Researcher: Which surface of the target does this binder cover? The target is a DUF4397 domain-containing protein from Micromonospora, and the design is a 94-residue minibinder.

Target sequence: MPTITVRRALDAGGLLRRIKVEIDGQVVARLKRGAVQSVDVAPGRHKVRAHLDWQSSAPVEVYLAGTETIALEAAIAERSMASTATFLRPESGLDLQVV

Starting binder sequence: MSPVEQFIADIEADVPDTRPDLARDRARARRGGPRARREVFEQALAIYRELLGSFAAERRKLPMSERERRAFERALRENSRAFGESVELARGLL

Structure prediction before any mutation:
């Protein structure tokens, strides 16, 4: 089966808070700093998002076939540490990128 | 769910995951030397500060109704007390 690996960068979020990762609307992981988790998924297109509180990442769409593995990395965005801008644009509070 | 309610829910989910680690670290520190005990104390303090900082940052970012403000302050009081007690227990190992 194809696999999505999700990991959380060593961001500024500290030791307590967890980033939730959802695939296709289902939360599959709650990641502390530096954590990694792999999730088996059906072949096809998947939408991945990261969430922390009311903030999120932009969605990332990936297509997986066969036994492909793709990795994504989530992090608290530096811009959310010092600004109220993420309240107005919640999807800008976290980064999520294919790595 | 409102942004305030989402913040409280996420904090309350994160707290239980962190507490088992602190208990384990304190147990190991009782068997360890001064460095291990100091590391446990510093970790407990860092987590406590992170909790307080998270609440302070969200208070600055989020408008709150009176009901939301009361829920927010209750969550801060309840969660900060438990972590404050953990810091004091860890300080006692020193």

Modeller: It covers a patch made mostly of loops. One target loop runs through G14, L15, L16, R17 and R18, putting two hydrophobic side chains beside two positive ones. The target's K20 and R30, both on strands, and K32 add more positive charge, while another loop presents D53 and W54. The binder meets this surface mainly with its first two helices. Every structure and binding outcome here comes from computation, not from experiment.

Researcher: The starting design is the current lead for the first trial. How does D10V rate as a change to the binder?

Modeller: Very harmful to binding, the prediction says. On the binder's first helix, D10 forms a salt bridge with target K20 and a hydrogen bond to the backbone of target D53, despite lying near that residue's negative charge. Valine can make neither bond, and the variant has no reliable placement on the target. The polar contacts seem to be worth more than any repulsion they bring.

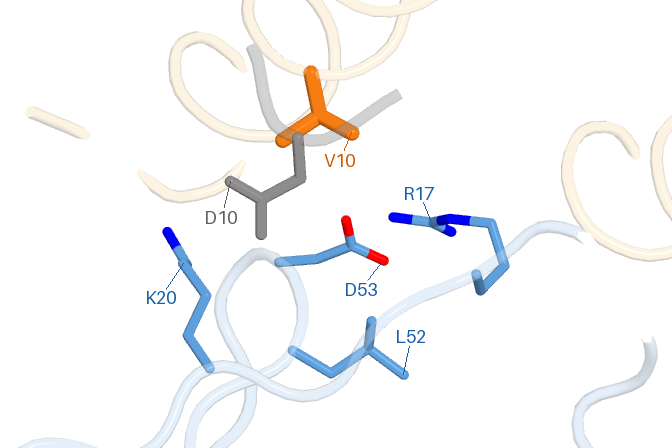
D10V, laid onto the earlier design's pose, with the old side chain in gray, the new one in orange and target R17, K20, L52 and D53 in blue. The close-ups each come from a single predicted structure, whose polar contacts are dashed; the discussion ignores those that don't recur across predictions.

Researcher: Does V15M leave predicted binding unchanged?

Modeller: No, computed binding drops sharply. Binder V15, also on the first helix, only grazes target L16. Methionine is longer and might in principle reach that leucine better, but no convincing complex emerges. Such a light original contact doesn't explain so large a loss.

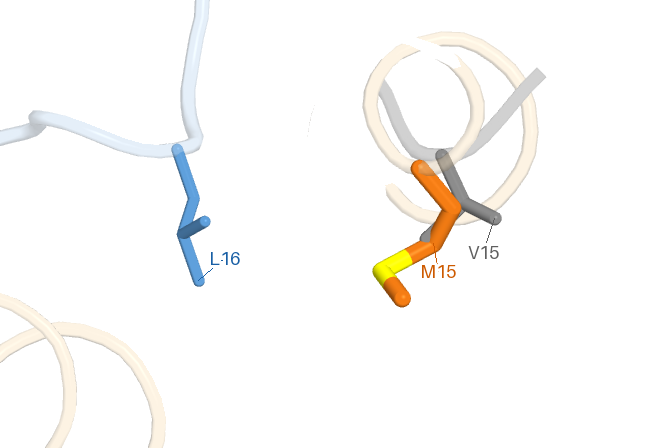
V15M on the binder, beside target L16.

Researcher: Could E50V give the binder a tighter hold on the target?

Modeller: No, a much looser hold is expected. From the binder's second helix, E50 rests against target G14 and L16 and hydrogen-bonds to the backbone of L15, L16 and R17. A carboxylate is well suited to gathering a loop's exposed backbone NH groups. Valine is shorter and has no side-chain acceptor, which probably explains why the binder's position becomes uncertain.

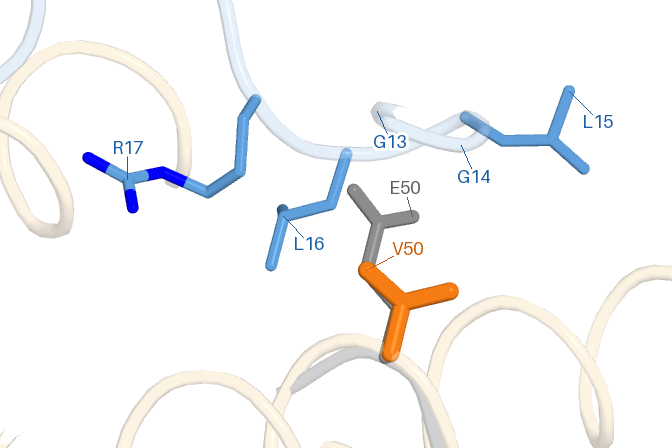
E50V, laid onto the earlier design's pose, with the target stretch from G13 to R17.

Researcher: How would you rate V15L?

Modeller: Most likely very harmful, going by the prediction. Leucine keeps the position hydrophobic, yet the faint contact with target L16 gives way to a complex too uncertain to interpret. Both leucine and methionine are larger than valine, so space at binder position 15 may be limited, although the contacts don't establish that.

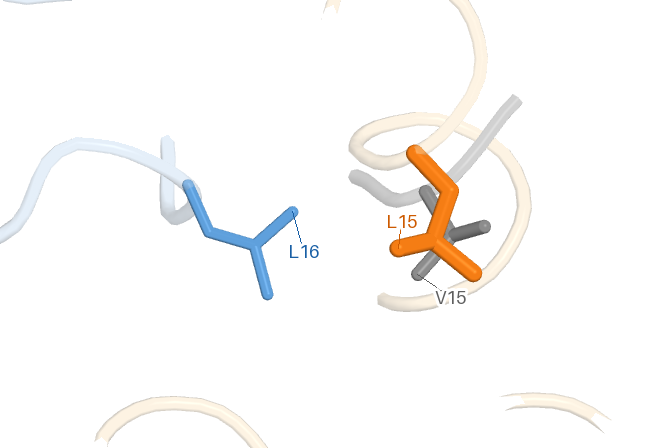
V15L on the binder, with target L16.

Researcher: Is modelled binding the same with I11E?

Modeller: No, it is predicted to fall a long way. I11, on the binder's first helix, lies against target R17. Glutamate looks like a natural partner for arginine, but the variant finds no dependable binding arrangement. Arginine also has a hydrocarbon stem, and my inference is that nonpolar packing suits this spot better than a charge that must shed water to fit.

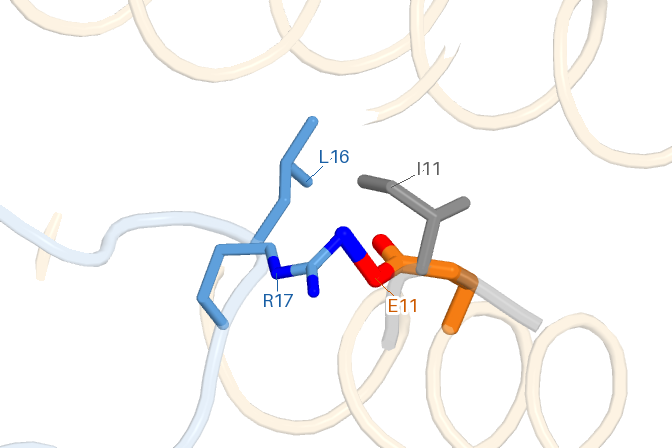
I11E on the binder, near target L16 and R17.

Researcher: Might Q43F tighten the hold?

Modeller: No, the modelled hold is far looser. Binder Q43 sits on the second helix and touches target L15. Phenylalanine would offer that leucine a hydrophobic partner, but the variant can't be placed with confidence. The rigid ring may not fit where a flexible glutamine does. The starting design is still the current lead.

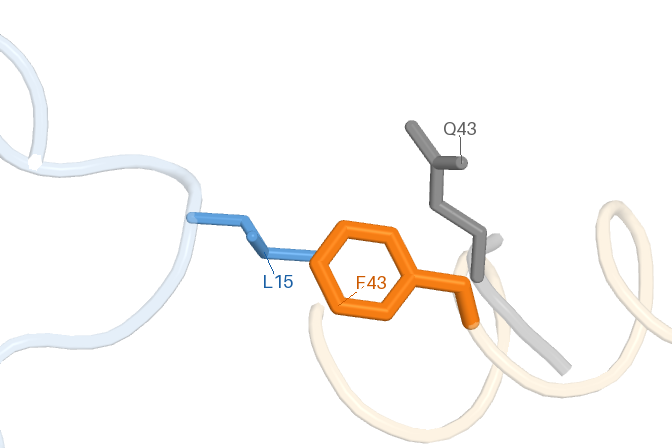
Q43F, overlaid on the earlier design's pose, beside target L15.

Researcher: What is the verdict on F83L?

Modeller: Beneficial to predicted binding, and the variant becomes the current lead. F83 reaches from the binder's third helix to pack against target L16, whereas the smaller leucine only brushes it. Less contact doesn't itself explain an improvement. Possibly leucine lets the binder's helices settle more comfortably around the target loop.

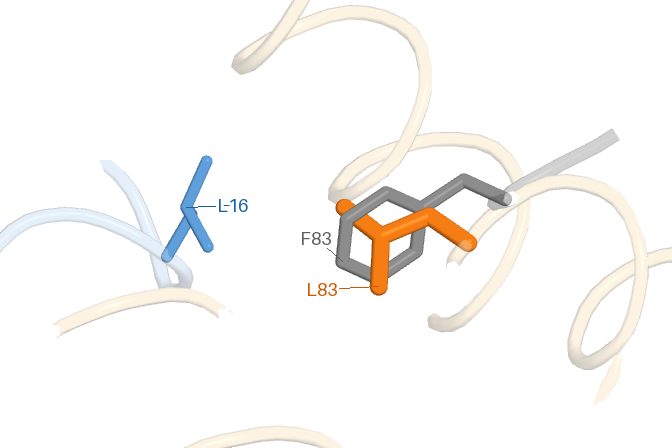
F83L on the binder, with target L16.

Researcher: With F83L carried forward, does P16R leave binding as it is?

Modeller: Yes, computed binding is about the same. Position 16 is on the binder's first helix, and neither proline nor arginine keeps up any contact with the target there. Replacing a proline often helps a helix, but no clear benefit shows here, so the current lead keeps P16.

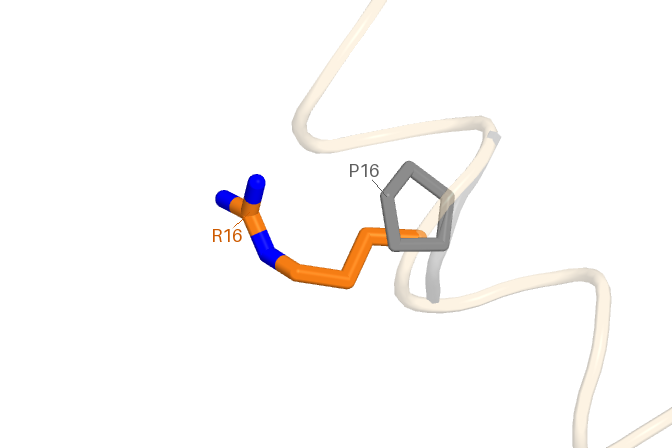
P16R on the binder, with no target residue close enough to be drawn.

Researcher: Could A13Y strengthen the binder's grip?

Modeller: Yes, a tighter grip is predicted, and A13Y joins F83L in the current lead. On the binder's first helix, A13 meets target R30 through a backbone hydrogen bond. Tyrosine packs against that arginine instead, and an aromatic ring is a good partner for a flat, positive guanidinium group.

The neighbours rearrange too. Target R30 gives up its salt bridges with binder D14 and D17 and forms one with binder D10, while D17 comes to rest against target R18. The gain may reflect this reorganization as well as the ring itself.

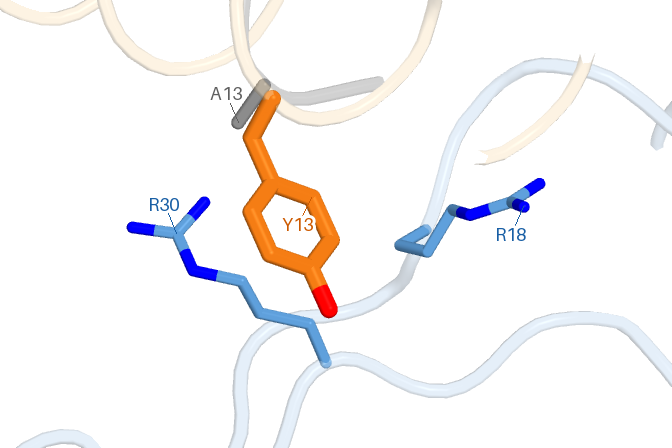
A13Y on the binder, with target R18 and R30.

Researcher: How does E58Y rate on that background?

Modeller: Harmful, according to the prediction. In the current lead, E58 on the binder's second helix makes only glancing contact with target D53 and W54. Tyrosine hydrogen-bonds to D53 and packs against W54, and binder P3 and Q6 also gain contacts with that loop. Elsewhere, however, binder D10 loses its salt bridge to target R30, and binder E50 loses both its packing and its backbone hydrogen bond with target R17. The large ring appears to gain local contacts at the expense of more valuable ones.

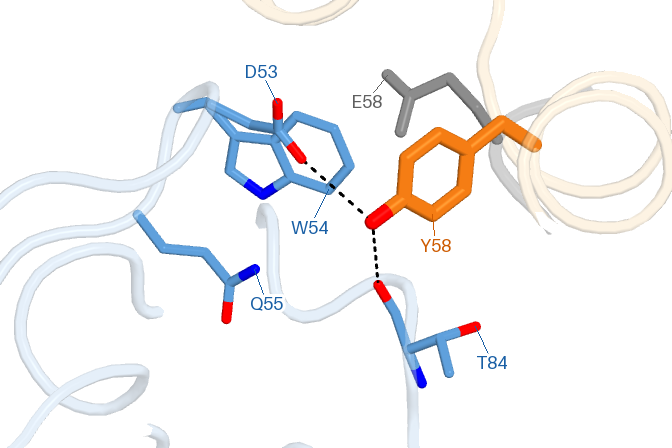
E58Y, with the old binder laid onto the new pose, near target D53, W54, Q55 and T84.

Researcher: Does E58A leave binding unchanged?

Modeller: No, predicted binding goes up. Alanine sits against target W54, which the glutamate hardly touches, and binder L62, in the loop after the second helix, now meets W54 as well. Removing a negative charge near target D53 may help, but tyrosine removes it too, so small size probably matters in letting the tryptophan nestle against the helix. The current lead now carries A13Y/E58A/F83L.

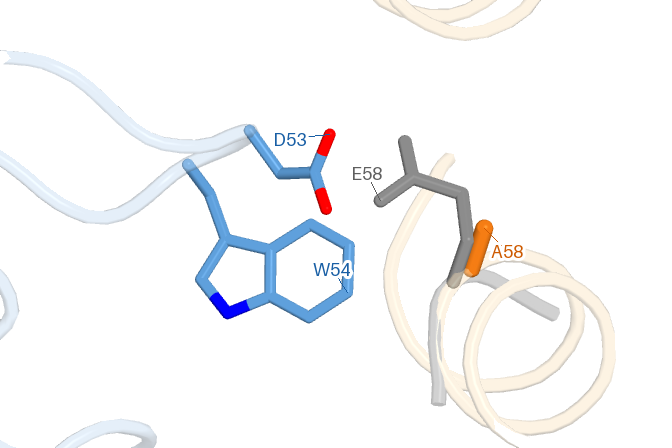
E58A on the binder, beside target D53 and W54.

Researcher: Could E50N give a firmer hold?

Modeller: No, the computed hold is looser. Asparagine still touches target G14 and L16 and bonds to the backbone of L15 and L16, but it loses glutamate's packing and backbone bond with R17. Binder V15 gains contact with target L16, while binder Q43 leaves target L15 and binder D17 loses its backbone hydrogen bond to target R18. A shorter, neutral side chain seems able to do only part of glutamate's job.

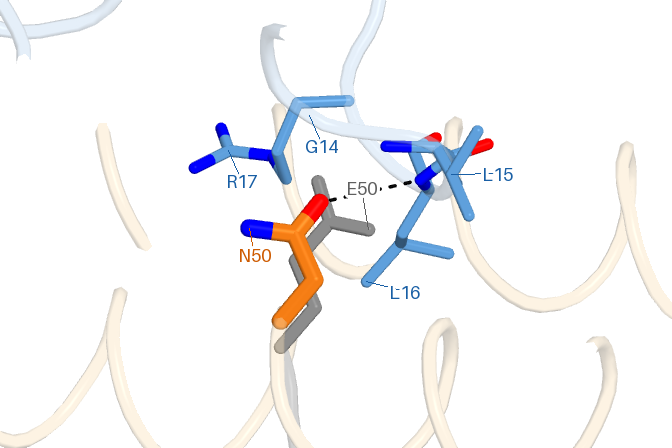
E50N on the binder, with target G14, L15, L16 and R17.

Researcher: How would you judge A58G as a substitution?

Modeller: It is expected to be very harmful. Binder A58 offers its methyl group to target W54, and with glycine there, no trustworthy bound position remains. Glycine both removes that packing surface and tends to destabilize helices, and either could contribute. Taken with glutamate and tyrosine, this suggests the position needs a side chain, but a small one.

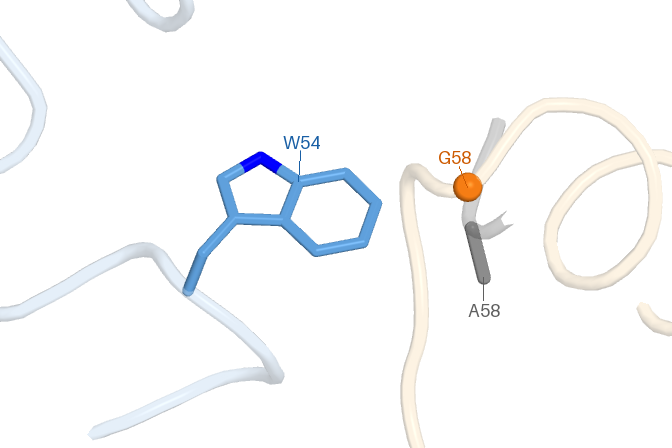
A58G, laid onto the earlier design's pose, with target W54.

Researcher: Does binding stay the same with Q6E?

Modeller: Yes, it is essentially unchanged in the prediction. Q6, early in the binder's first helix, scarcely reaches target K20, and glutamate forms a salt bridge with it. Meanwhile, the backbone hydrogen bond from binder D17 to target R18 disappears. The changes may cancel, or the new bridge may be worth little in competition with water. The current lead keeps Q6.

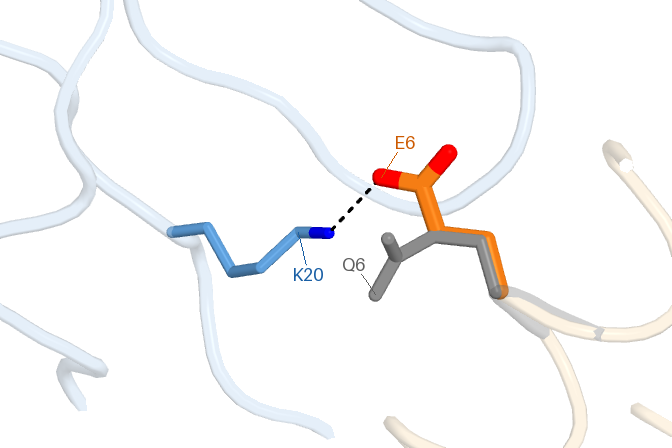
Q6E on the binder, next to target K20.

Researcher: Might the binder hold on more tightly with K61E?

Modeller: No, a weaker hold is predicted. Binder K61, at the end of the second helix, lies against target W54, and so does glutamate. The bond between binder D17's backbone and target R18 is lost, but that also happens with Q6E, so the contacts don't settle the cause. Plausibly, lysine's longer chain and positive charge suit the electron-rich tryptophan ring better.

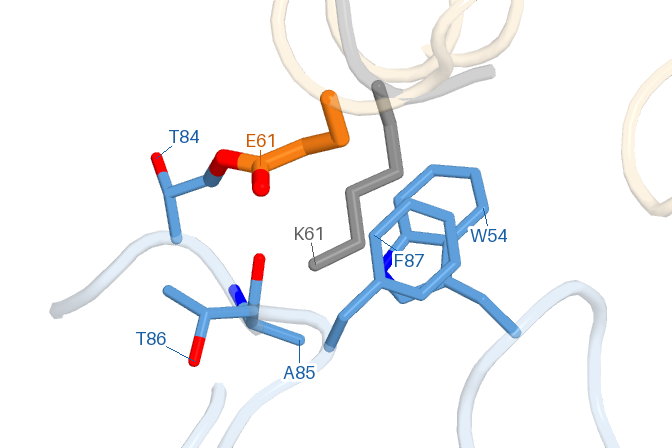
K61E on the binder, with target W54 and the stretch from T84 to F87.

Researcher: How does E50W rate?

Modeller: Very harmful to modelled binding. Tryptophan touches target G13 and G14 but makes none of glutamate's hydrogen bonds to the loop backbone, and the binder shifts on the target. Binder Y13 gains contact with target R18, but binder D17 and T18 lose their hydrogen bonds to it, and binder D10 stops packing against target K20. Valine, asparagine and tryptophan together suggest that position 50 depends on a hydrogen-bond acceptor with glutamate's reach, and perhaps its charge.

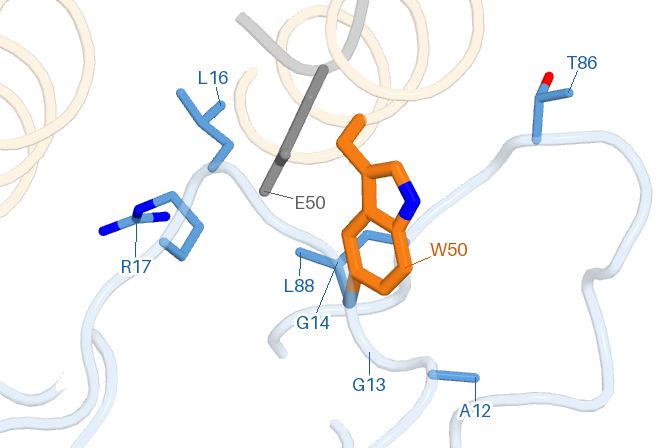
E50W on the binder, with target residues including G13, G14, L16 and R17.

Researcher: Does F7E leave binding where it is?

Modeller: No, computed binding falls steeply. F7, on the binder's first helix, rests against target D53. Glutamate gains a salt bridge with target R17 but puts its negative charge close to D53. Binder D10 no longer crowds that same charge, yet binder I11 loses its packing on target R17 and binder D17 its backbone bond to target R18. The new bridge apparently can't repay the lost packing and the new repulsion.

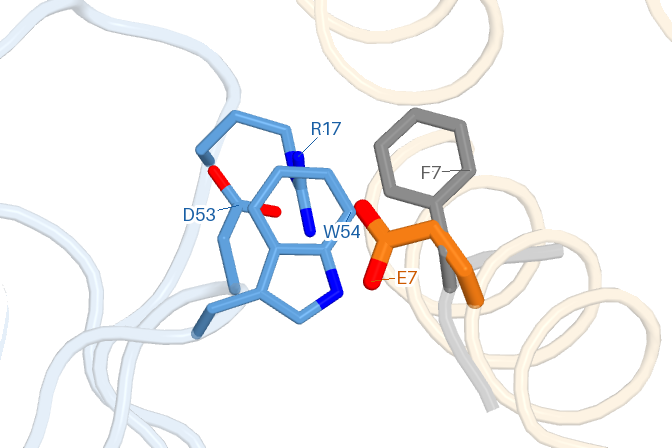
F7E on the binder, among target R17, D53 and W54.

Researcher: Which design comes out best overall?

Modeller: The one carrying A13Y/E58A/F83L. Its predicted binding is far better than the starting design's, and its interface is modelled with confidence.

Its sequence is: MSPVEQFIADIEYDVPDTRPDLARDRARARRGGPRARREVFEQALAIYRELLGSFAAARRKLPMSERERRAFERALRENSRALGESVELARGLL

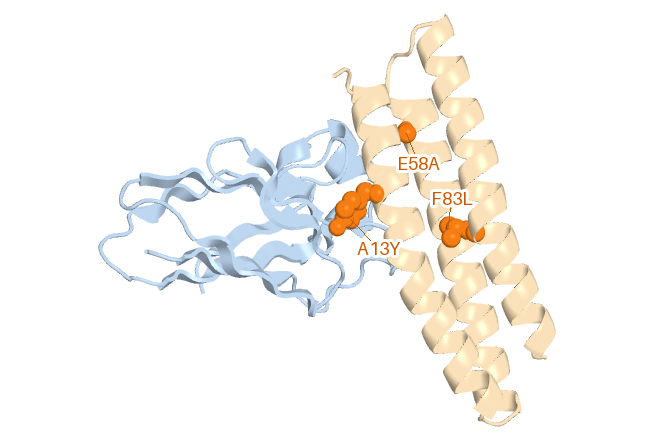
The whole final complex, with the target in pale blue, the binder in pale orange and the side chains of A13Y/E58A/F83L as orange spheres.

Researcher: So what does this target want from a binder?

Modeller: The predictions favor a glutamate at binder position 50 to engage the backbone of target L15, L16 and R17. Around it, binder Q43, I47, L51 and L83 cover the two target leucines, with leucine preferred to phenylalanine at 83.

Along the first helix, they favor acids facing the target's positive residues. Binder D10 pairs with target K20 and R30, while binder D14, D17 and D21 pair with target R17, R18 and K32 respectively, though of these acids only D10 is tested by substitution. Between them belong packing side chains: binder F7 against target D53, I11 against target R17, and the aromatic Y13 against target R30. For target W54, the favored partners are alanine at binder position 58 and lysine at 61, with A57 and L62 alongside.

The predictions argue against acids at binder positions 7, 11 and 61, larger side chains at 15, phenylalanine at 43, tyrosine or glycine at 58, and giving up the carboxylate at 10 or 50. They favor preserving the existing backbone bonds and close packing over adding a salt bridge or a large ring that disturbs them.